The site on this beta-hydroxyacyl-ACP dehydratase from Phycisphaerae posed a problem of mixed chemistry. Nonpolar side chains lay among charged groups and exposed backbone, so a binder had to cover oily surface without stranding polar atoms. The structures and outcomes described here are computed predictions, unverified by experiment.

Target sequence: MPPAFLFDLGSIDLNTVLFGPEEIRLSNPQRGDMEHLNAIVWSDPTKGRILGYKDVKADEFWVPGHIPGRPLFPGVLMIEAAAQLACFYTKRYEGWQGFIGFGGANDIRFRQAVTPGKRLYMLAEKQWARHKRIESKVQGIVDGQLAFEATIVGTQM

Starting minibinder: SGLTPAEVKALERALLMRSINVRDLYMFASQAGDKKGAKKYAKQLRKRIKEAKKFLKKFPDSYAINFILAAMISVIENYEASQ

Predicted complex (target, then binder):
Amino acid sequence: MPPAFLFDLGSIDLNTVLFGPEEIRLSNPQRGDMEHLNAIVWSDPTKGRILGYKDVKADEFWVPGHIPGRPLFPGVLMIEAAAQLACFYTKRYEGWQGFIGFGGANDIRFRQAVTPGKRLYMLAEKQWARHKRIESKVQGIVDGQLAFEATIVGTQM
Amino acid sequence: SGLTPAEVKALERALLMRSINVRDLYMFASQAGDKKGAKKYAKQLRKRIKEAKKFLKKFPDSYAINFILAAMISVIENYEASQ
């Protein structure tokens, strides 16, 4: 059986932009080559849930080198994109201040390639938060199908 | 003086790209059950980790290299625990 999504998307208008890049940049420090979160679509902070996306573009820095002649969005950058979503959630809805660093990822599974031209929707669901650490389960979805999933930890610095 | 900001950025990008490439090759081998490939790429990851630490001694505020270093360390720790 394919794994279930972290939460149901059927009641969410995926065309809505709740927060755009300007608002994301107020919360998240990533810029330039490392900016991988383009919109927040929906959130339910009472359940620790947030949905956003990255538009994967052909002119990104990794395209010539990963993989020459066959651009594939790198798995580690999918994880970073999901971490940026969890960071936005944490600062906006948990009230954390300052820099939140990437503390690691576990239970990583890549299920399909993501190519330029695709919109990568990302789900994040907070599992716990305590003493400068927050853990989230994350999933990435392209064309209605899981592309990756992981568990990530952010650390307040 | 030493390197220009543009030269530092070019070095950062090059290190970031070769680290991304090796980490993704490791993850693909590991998920496919290719133990020989996973061992080969874990060895290469240890080299990238050393390079990232050296870069950060000179440029400690590089977001990209701090991120990729943490991501490579996370993977290597899992590999070593599985041995």
């Amino acid at each position: 059986m394919p794994p279930a999504f972290l939460f149901d998307l059927g009641s969410i208008d995926l065309n809505t932009v709740l927060f755009g890049p300007e608002e994301i940049r107020l919360s998240n420090p990533q810029r330039g080559d490392m900016e991988h979160l383009n919109a927040i679509v929906w959130s339910d902070p009472t359940k620790g849930r947030i949905l956003g996306y990255k538009d994967v573009k052909a002119d990104e820095f990794w395209v010539p080198g990963h993989i020459p002649g066959r651009p594939l969005f790198p798995g580690v950058l999918m994880i970073e994109a999901a971490a940026q979503l969890a960071c936005f959630y944490t600062k906006r809805y948990e009230g954390w201040q300052g820099f939140i660093g990437f503390g690691g990822a576990n239970d990583i599974r890549f299920r399909q390639a993501v190519t330029p031209g695709k919109r990568l929707y990302m789900l994040a669901e907070k599992q716990w938060a305590r003493h400068k650490r927050i853990e989230s389960k994350v999933q990435g979805i392209v064309d209605g199908q899981l592309a990756f999933e992981a568990t990530i930890v952010g650390t307040q610095m | 003086s030493g390197l220009t900001p543009a030269e530092v950025k070019a070095l950062e990008r090059a290190l970031l790209m070769r680290s991304i490439n090796v980490r993704d090759l490791y993850m693909f081998a590991s998920q496919a059950g290719d133990k020989k490939g996973a061992k080969k790429y874990a060895k290469q990851l240890r080299k990238r980790i050393k390079e990232a630490k050296k870069f950060l001694k000179k440029f400690p505020d590089s977001y990209a290299i701090n991120f990729i270093l943490a991501a490579m360390i996370s993977v290597i720790e899992n590999y070593e625990a599985s041995q």

The binder met the site through its first and third helices. Each variant was compared with the working design, the best obtained up to that point. Edited residues belong to the binder, and their contact partners to the target.

## Ile20Ser/Asn21Thr

In the first helix, Ile20 packed against the target's Phe61, Pro74, Val76 and Leu77, while Asn21 grazed Gly65 and His66. The predicted consequence of Ile20Ser/Asn21Thr was greatly weakened binding. No reliable pose emerged, plausibly because serine was too small and polar for that nonpolar patch.

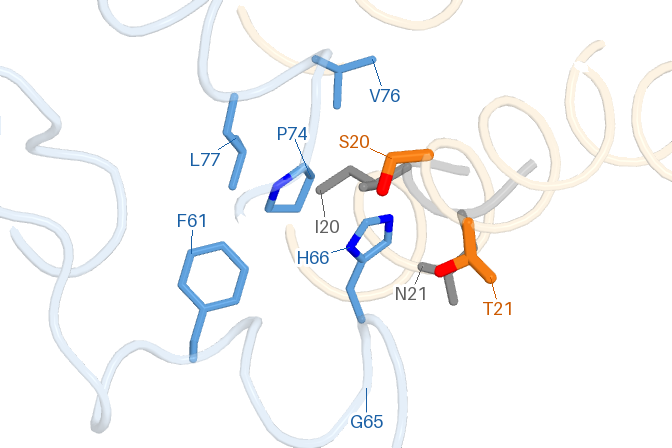
Ile20Ser/Asn21Thr near target Phe61, Pro74, Val76 and Leu77, with old side chains gray, new ones orange and target residues blue. In every panel, a dashed line is a polar contact in that particular model; some don't hold up in repeat predictions, and the text doesn't count them.

## Met27Phe/Ala70Glu

Met27 rested on the target's Ile108 and Phe110, and Ala70, in the third helix, skimmed Phe102. The double substitution reduced predicted affinity. Both new residues kept those partners, but binder Gln31 lost its hold on Arg109 and Phe110, and binder Asp24 its packing on Pro74. The rigid ring may have displaced its neighbors.

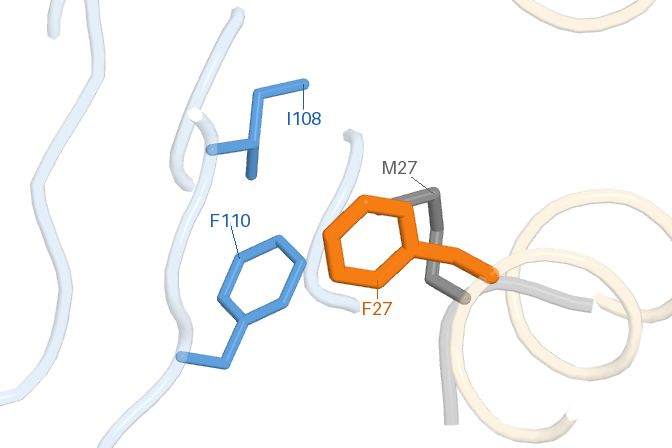
Met27Phe beside target Ile108 and Phe110.

## Lys9Asn/Phe67Trp

Lys9 formed a salt bridge with target Asp33, while Phe67 lay against Met34, Val76, Glu80 and Phe102. Per the model, Lys9Asn/Phe67Trp probably impaired recognition severely. The binder could not be placed with confidence. Losing the charge pair or crowding in the larger indole could have been responsible.

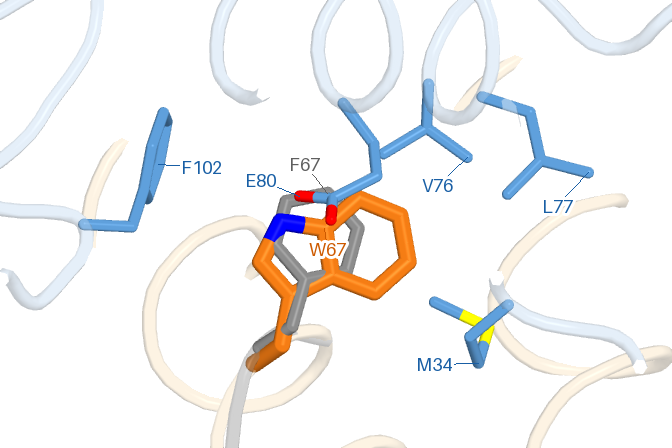
Phe67Trp among target Met34, Val76, Glu80 and Phe102.

## Leu16Asp/Phe67Tyr

Leu16 leaned on target Phe61, and Phe67 occupied the hollow between Met34, Val76, Glu80 and Phe102. This variant's predicted affinity was far lower than the working design's. Its pose was uncertain. Both edits brought polar groups to largely nonpolar contacts, where shedding water was probably costly.

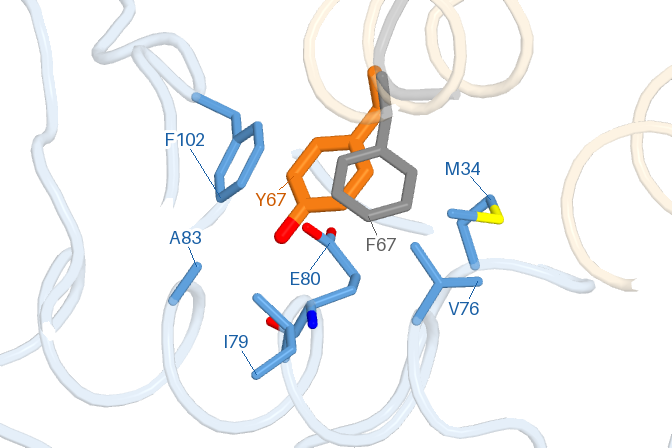
Phe67Tyr, overlaid on the working design's pose, near target Met34, Val76, Glu80 and Phe102.

## Tyr63Trp/Phe67Met

Tyr63 hydrogen-bonded to target Gln30 and Glu80 and packed on Met34 and Phe99, one helical turn from binder Phe67. Tyr63Trp/Phe67Met rendered the modeled binder much less sticky toward the target. No dependable arrangement was found, perhaps because the hydroxyl and the neighboring flat ring disappeared together.

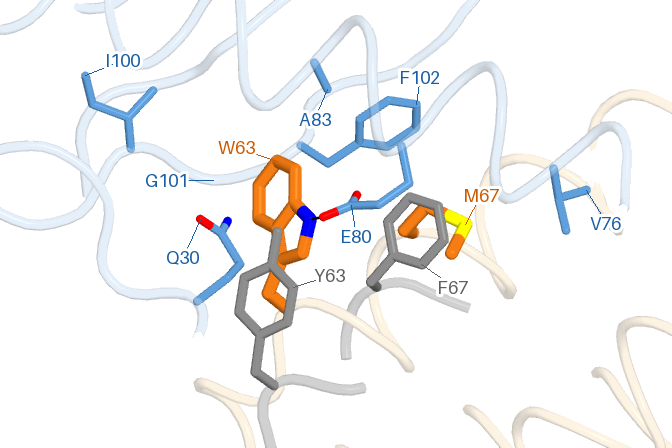
Tyr63Trp/Phe67Met near target Gln30, Val76, Glu80 and Phe102.

## Leu16Phe/Asp24Asn

Leu16 touched target Phe61, while Asp24 packed on Pro74 and hydrogen-bonded to His66 and the backbone of Gly75 and Val76. When modeled, Leu16Phe/Asp24Asn appeared to impair binding greatly. The pose became unreliable. Backbone NH groups at the start of a helix suit a carboxylate, which an amide may have imitated poorly, though the added ring could also have interfered.

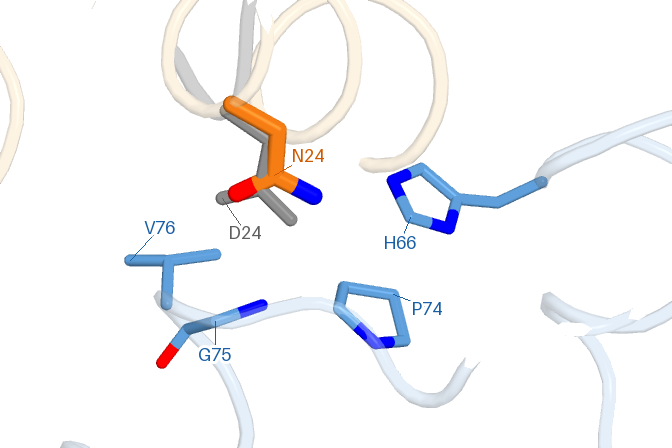
Asp24Asn, overlaid on the working design's pose, beside target His66, Pro74, Gly75 and Val76.

## Met17Leu/Asn21Tyr

Met17 stretched across target Phe61, Trp62 and Gly65, and Asn21 brushed Gly65 and His66. The computed consequence was much weaker binding. Tyr21 reached target Ile67, but Leu17 missed Phe61 and binder Asp24 lost its packing on Pro74. Branched leucine may have lacked methionine's reach.

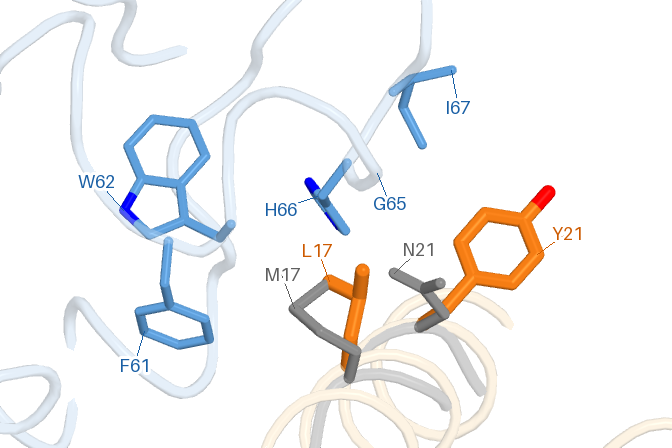
Met17Leu/Asn21Tyr near target Phe61, Trp62, Gly65 and Ile67.

## Met27Gln/Ile73Leu

Met27 contacted target Ile108 and Phe110, whereas Ile73 had no steady partner. The Met27Gln/Ile73Leu substitution enhanced predicted affinity, and both edits entered the working design. Gln27 kept the packing and added a hydrogen bond to the Ile108 backbone, while Leu73 remained unengaged. Binder Phe28 gained contact with Phe110, and binder Asp24 with Gly75. A flexible chain with a polar tip seemed to suit this mixed surface, although neither edit was tested alone.

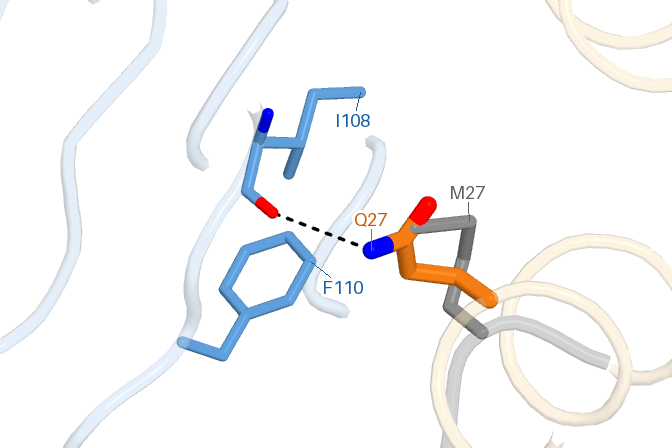
Met27Gln beside target Ile108 and Phe110.

## Asn21Ala/Tyr63Met

Asn21 lay at the fringe of target Gly65 and His66, and Tyr63 bonded to Gln30 and Glu80 while covering Met34 and Phe99. According to the model, this pair probably damaged recognition badly. Ala21 made no lasting contact. Met63 packed on Pro29, Gln30 and Phe99 but lost Met34 and both hydrogen bonds, suggesting that packing could not replace the phenol.

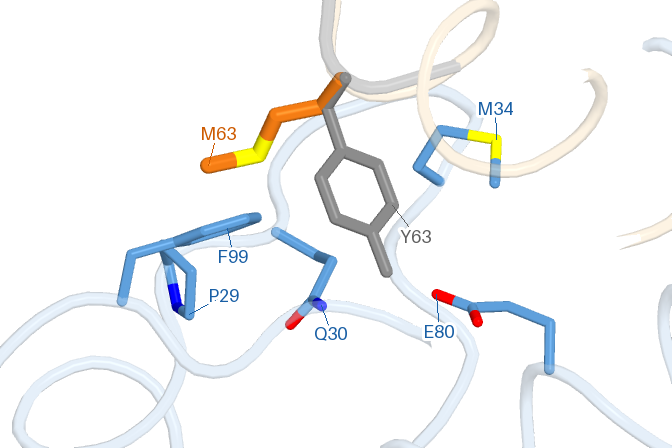
Tyr63Met among target Pro29, Gln30, Met34, Glu80 and Phe99.

## Arg13Lys/Phe67Leu

Arg13 paired with target Asp33, and Phe67 sat in its hollow beside Val76 and Phe102. Against the working design, the variant's expected affinity was far lower. No convincing pose remained. Charge and hydrophobicity were conserved, so the shape of the guanidinium, the ring or both probably mattered.

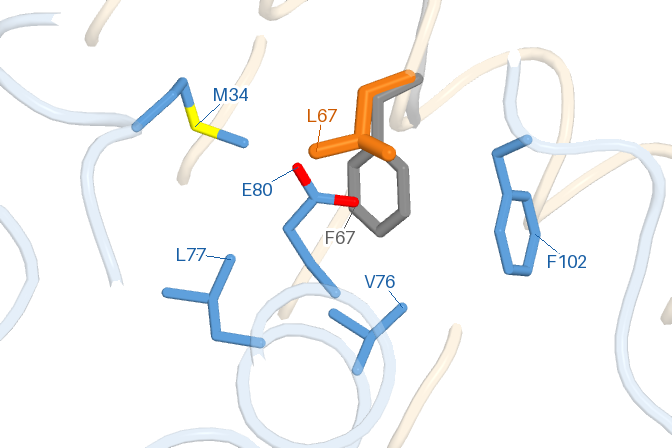
Phe67Leu, overlaid on the working design's pose, among target Met34, Val76, Glu80 and Phe102.

## Asp24Ile/Phe67Lys

Asp24 bonded to the backbone of target Gly75 and Val76, and Phe67 packed on the Val76 side chain and its surroundings. These edits made the binder far less sticky in the prediction. Its placement was unresolved. Isoleucine could accept no side-chain hydrogen bonds, and lysine probably buried a charge despite the nearby target Glu80.

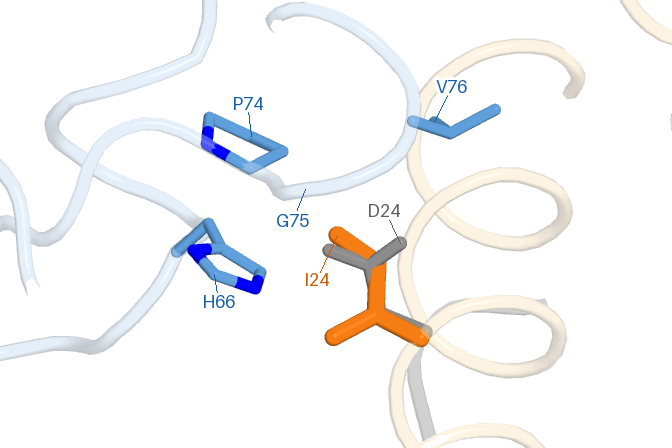
Asp24Ile, overlaid on the working design's pose, beside target His66, Pro74, Gly75 and Val76.

## Leu16Lys/Phe67Glu

Leu16 covered target Phe61, and Phe67 adjoined Met34, Val76, Glu80 and Phe102. The modeled Lys16 and Glu67 together appeared to impair binding severely. The complex had no trustworthy geometry. Charges had replaced two nonpolar contacts, and target Glu80 may have repelled the new carboxylate.

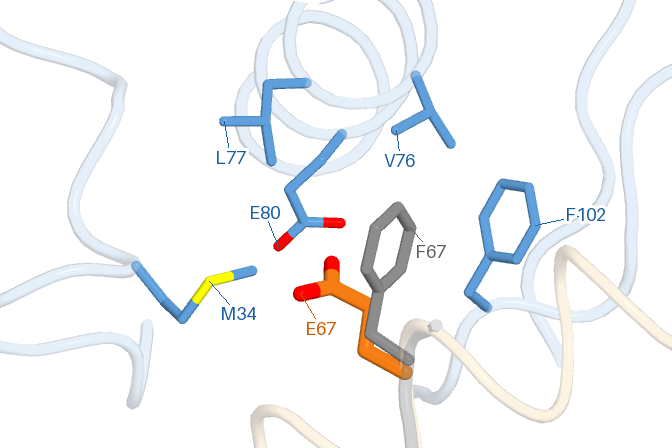
Phe67Glu, overlaid on the working design's pose, among target Met34, Val76, Glu80 and Phe102.

## Tyr63Ser/Ala71Val

Tyr63 reached target Gln30, Met34, Glu80 and Phe99, while Ala71 lightly touched Val76 and Phe102. Sharply weakened binding was the predicted consequence. No pose was well supported. Serine retained a hydroxyl but probably could not reach the same partners, and valine may have crowded the interface.

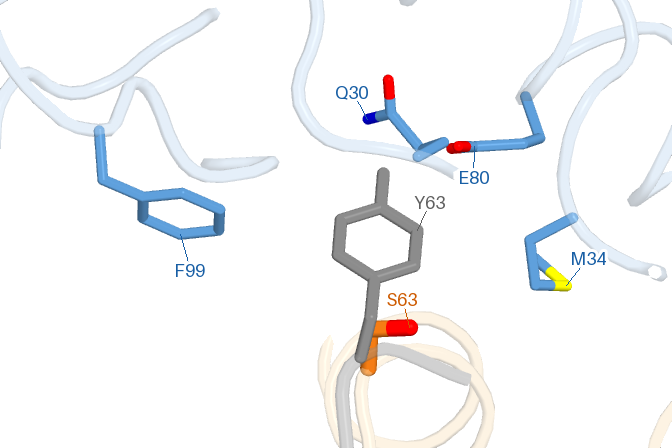
Tyr63Ser near target Gln30, Met34, Glu80 and Phe99.

## Phe28Ala/Asn78Gln

Phe28 rested against target Phe110, and Asn78, late in the third helix, grazed Asn106. The paired substitution enhanced computed affinity and was carried forward. Ala28 gave up its contact, while Gln78 hydrogen-bonded to the backbone of target Ala105. The extra methylene plausibly brought the amide within reach of that strand, and the ring at binder position 28 seemed dispensable.

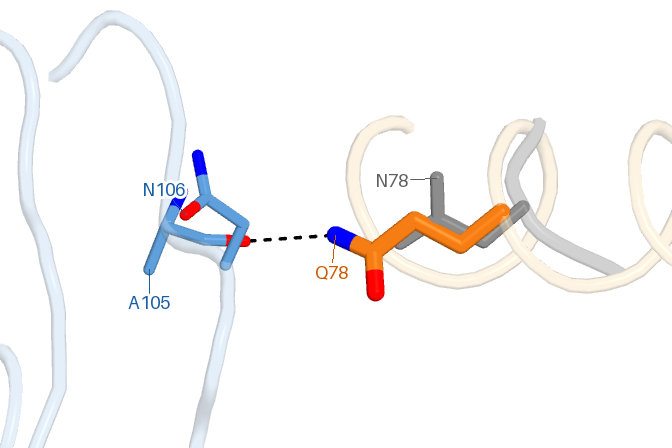
Asn78Gln beside target Ala105 and Asn106.

## Met17Ser/Ala70Ile

Met17 spanned target Phe61, Trp62 and Gly65, and Ala70 just met Phe102. Per the model, Met17Ser/Ala70Ile probably impaired recognition greatly. Ile70 packed on Phe102 and Gly103, and binder Asn21 bonded to the Gly65 backbone. However, Ser17 only brushed Phe61, and binder Gln78 lost its bond to Ala105. The gains apparently could not offset those losses.

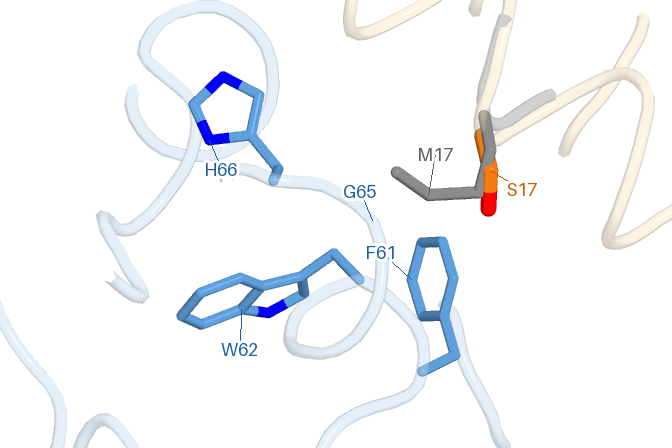
Met17Ser near target Phe61, Trp62, Gly65 and His66.

## Gln31Met/Ala71Ser

Gln31 packed on target Arg109 and bonded to the Phe110 backbone, while Ala71 skirted Val76 and Phe102. The variant's predicted affinity fell far below the working design's. Its docking was uncertain. Methionine could not reproduce the amide's hydrogen bond, and serine may have suited its nonpolar surroundings poorly.

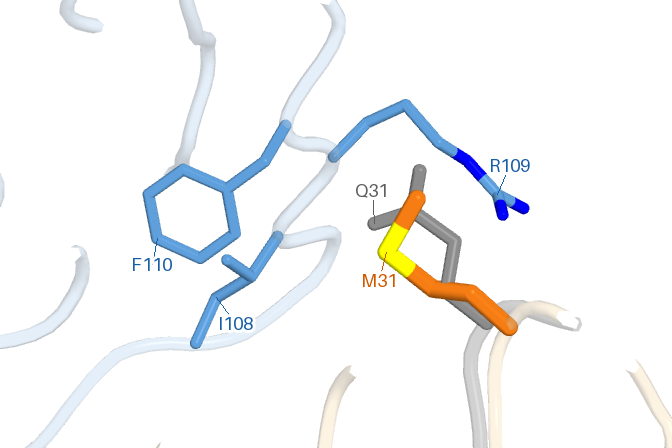
Gln31Met, overlaid on the working design's pose, beside target Ile108, Arg109 and Phe110.

## Arg23Tyr/Ser30Glu

Arg23 lay against target Val76, and binder Ser30 had no steady partner. Arg23Tyr/Ser30Glu rendered the modeled binder stickier, and both edits were kept. Tyr23 covered Val76 and Ile79, while Glu30 stayed unengaged. Binder Ser74 and Gln78 gained packing on Gly104 and Asn106, respectively, although binder Gln27 lost its backbone bond. A ring plausibly matched the aliphatic patch better than a charged chain, but Glu30 may have contributed indirectly.

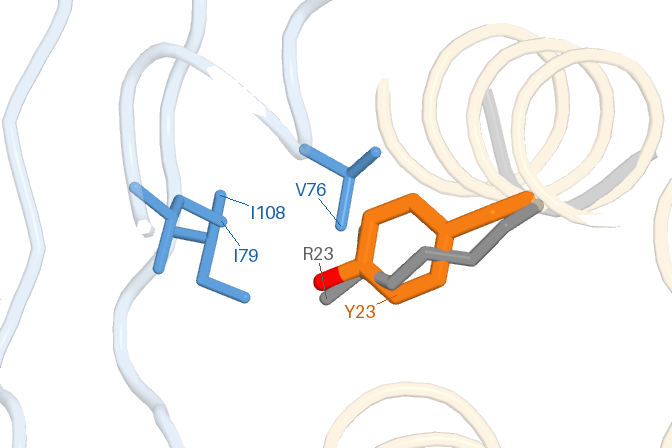
Arg23Tyr near target Val76, Ile79 and Ile108.

## What the site favored

The best design combined Met27Gln/Ile73Leu, Phe28Ala/Asn78Gln and Arg23Tyr/Ser30Glu. It had a confidently modeled interface and was predicted to bind far better than the starting design.

Final sequence: SGLTPAEVKALERALLMRSINVYDLYQAAEQAGDKKGAKKYAKQLRKRIKEAKKFLKKFPDSYAINFILAAMLSVIEQYEASQ

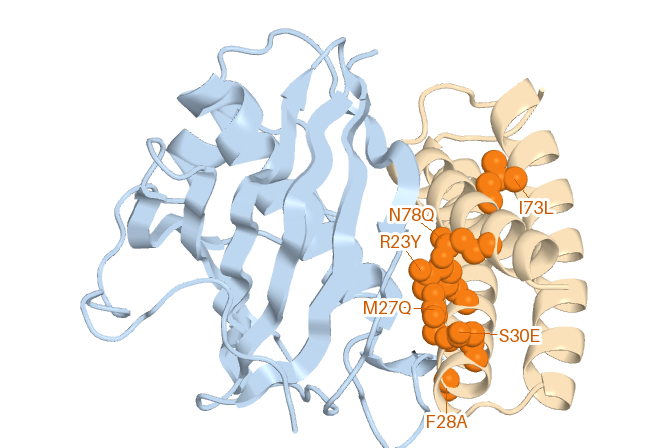
The final complex, with the target pale blue, the binder pale orange and side chains that differ from the start as orange spheres.

Because edits came in pairs, the preferences of single positions remained inferences. The predictions favored a nonpolar core of binder Leu16, Met17 and Ile20 around target Phe61, with binder Phe67 between target Met34, Val76 and Phe102. They also favored precisely placed polar groups: binder Tyr63 for target Gln30 and Glu80, binder Asp24 for the Gly75 and Val76 backbone, binder Gln31 for the Phe110 backbone, and binder Lys9 and Arg13 for target Asp33.

Gains came around this core, in variants with an aromatic ring at binder position 23 and glutamines at 27 and 78, which could both pack and reach exposed backbone. The predictions argued against putting charges or small polar residues into the nonpolar core, removing its flanking hydrogen bonds, or enlarging the binder's alanines at 70 and 71. Even conservative replacements of binder Phe67, Tyr63 or Asp24 occurred only in variants predicted to bind far more weakly.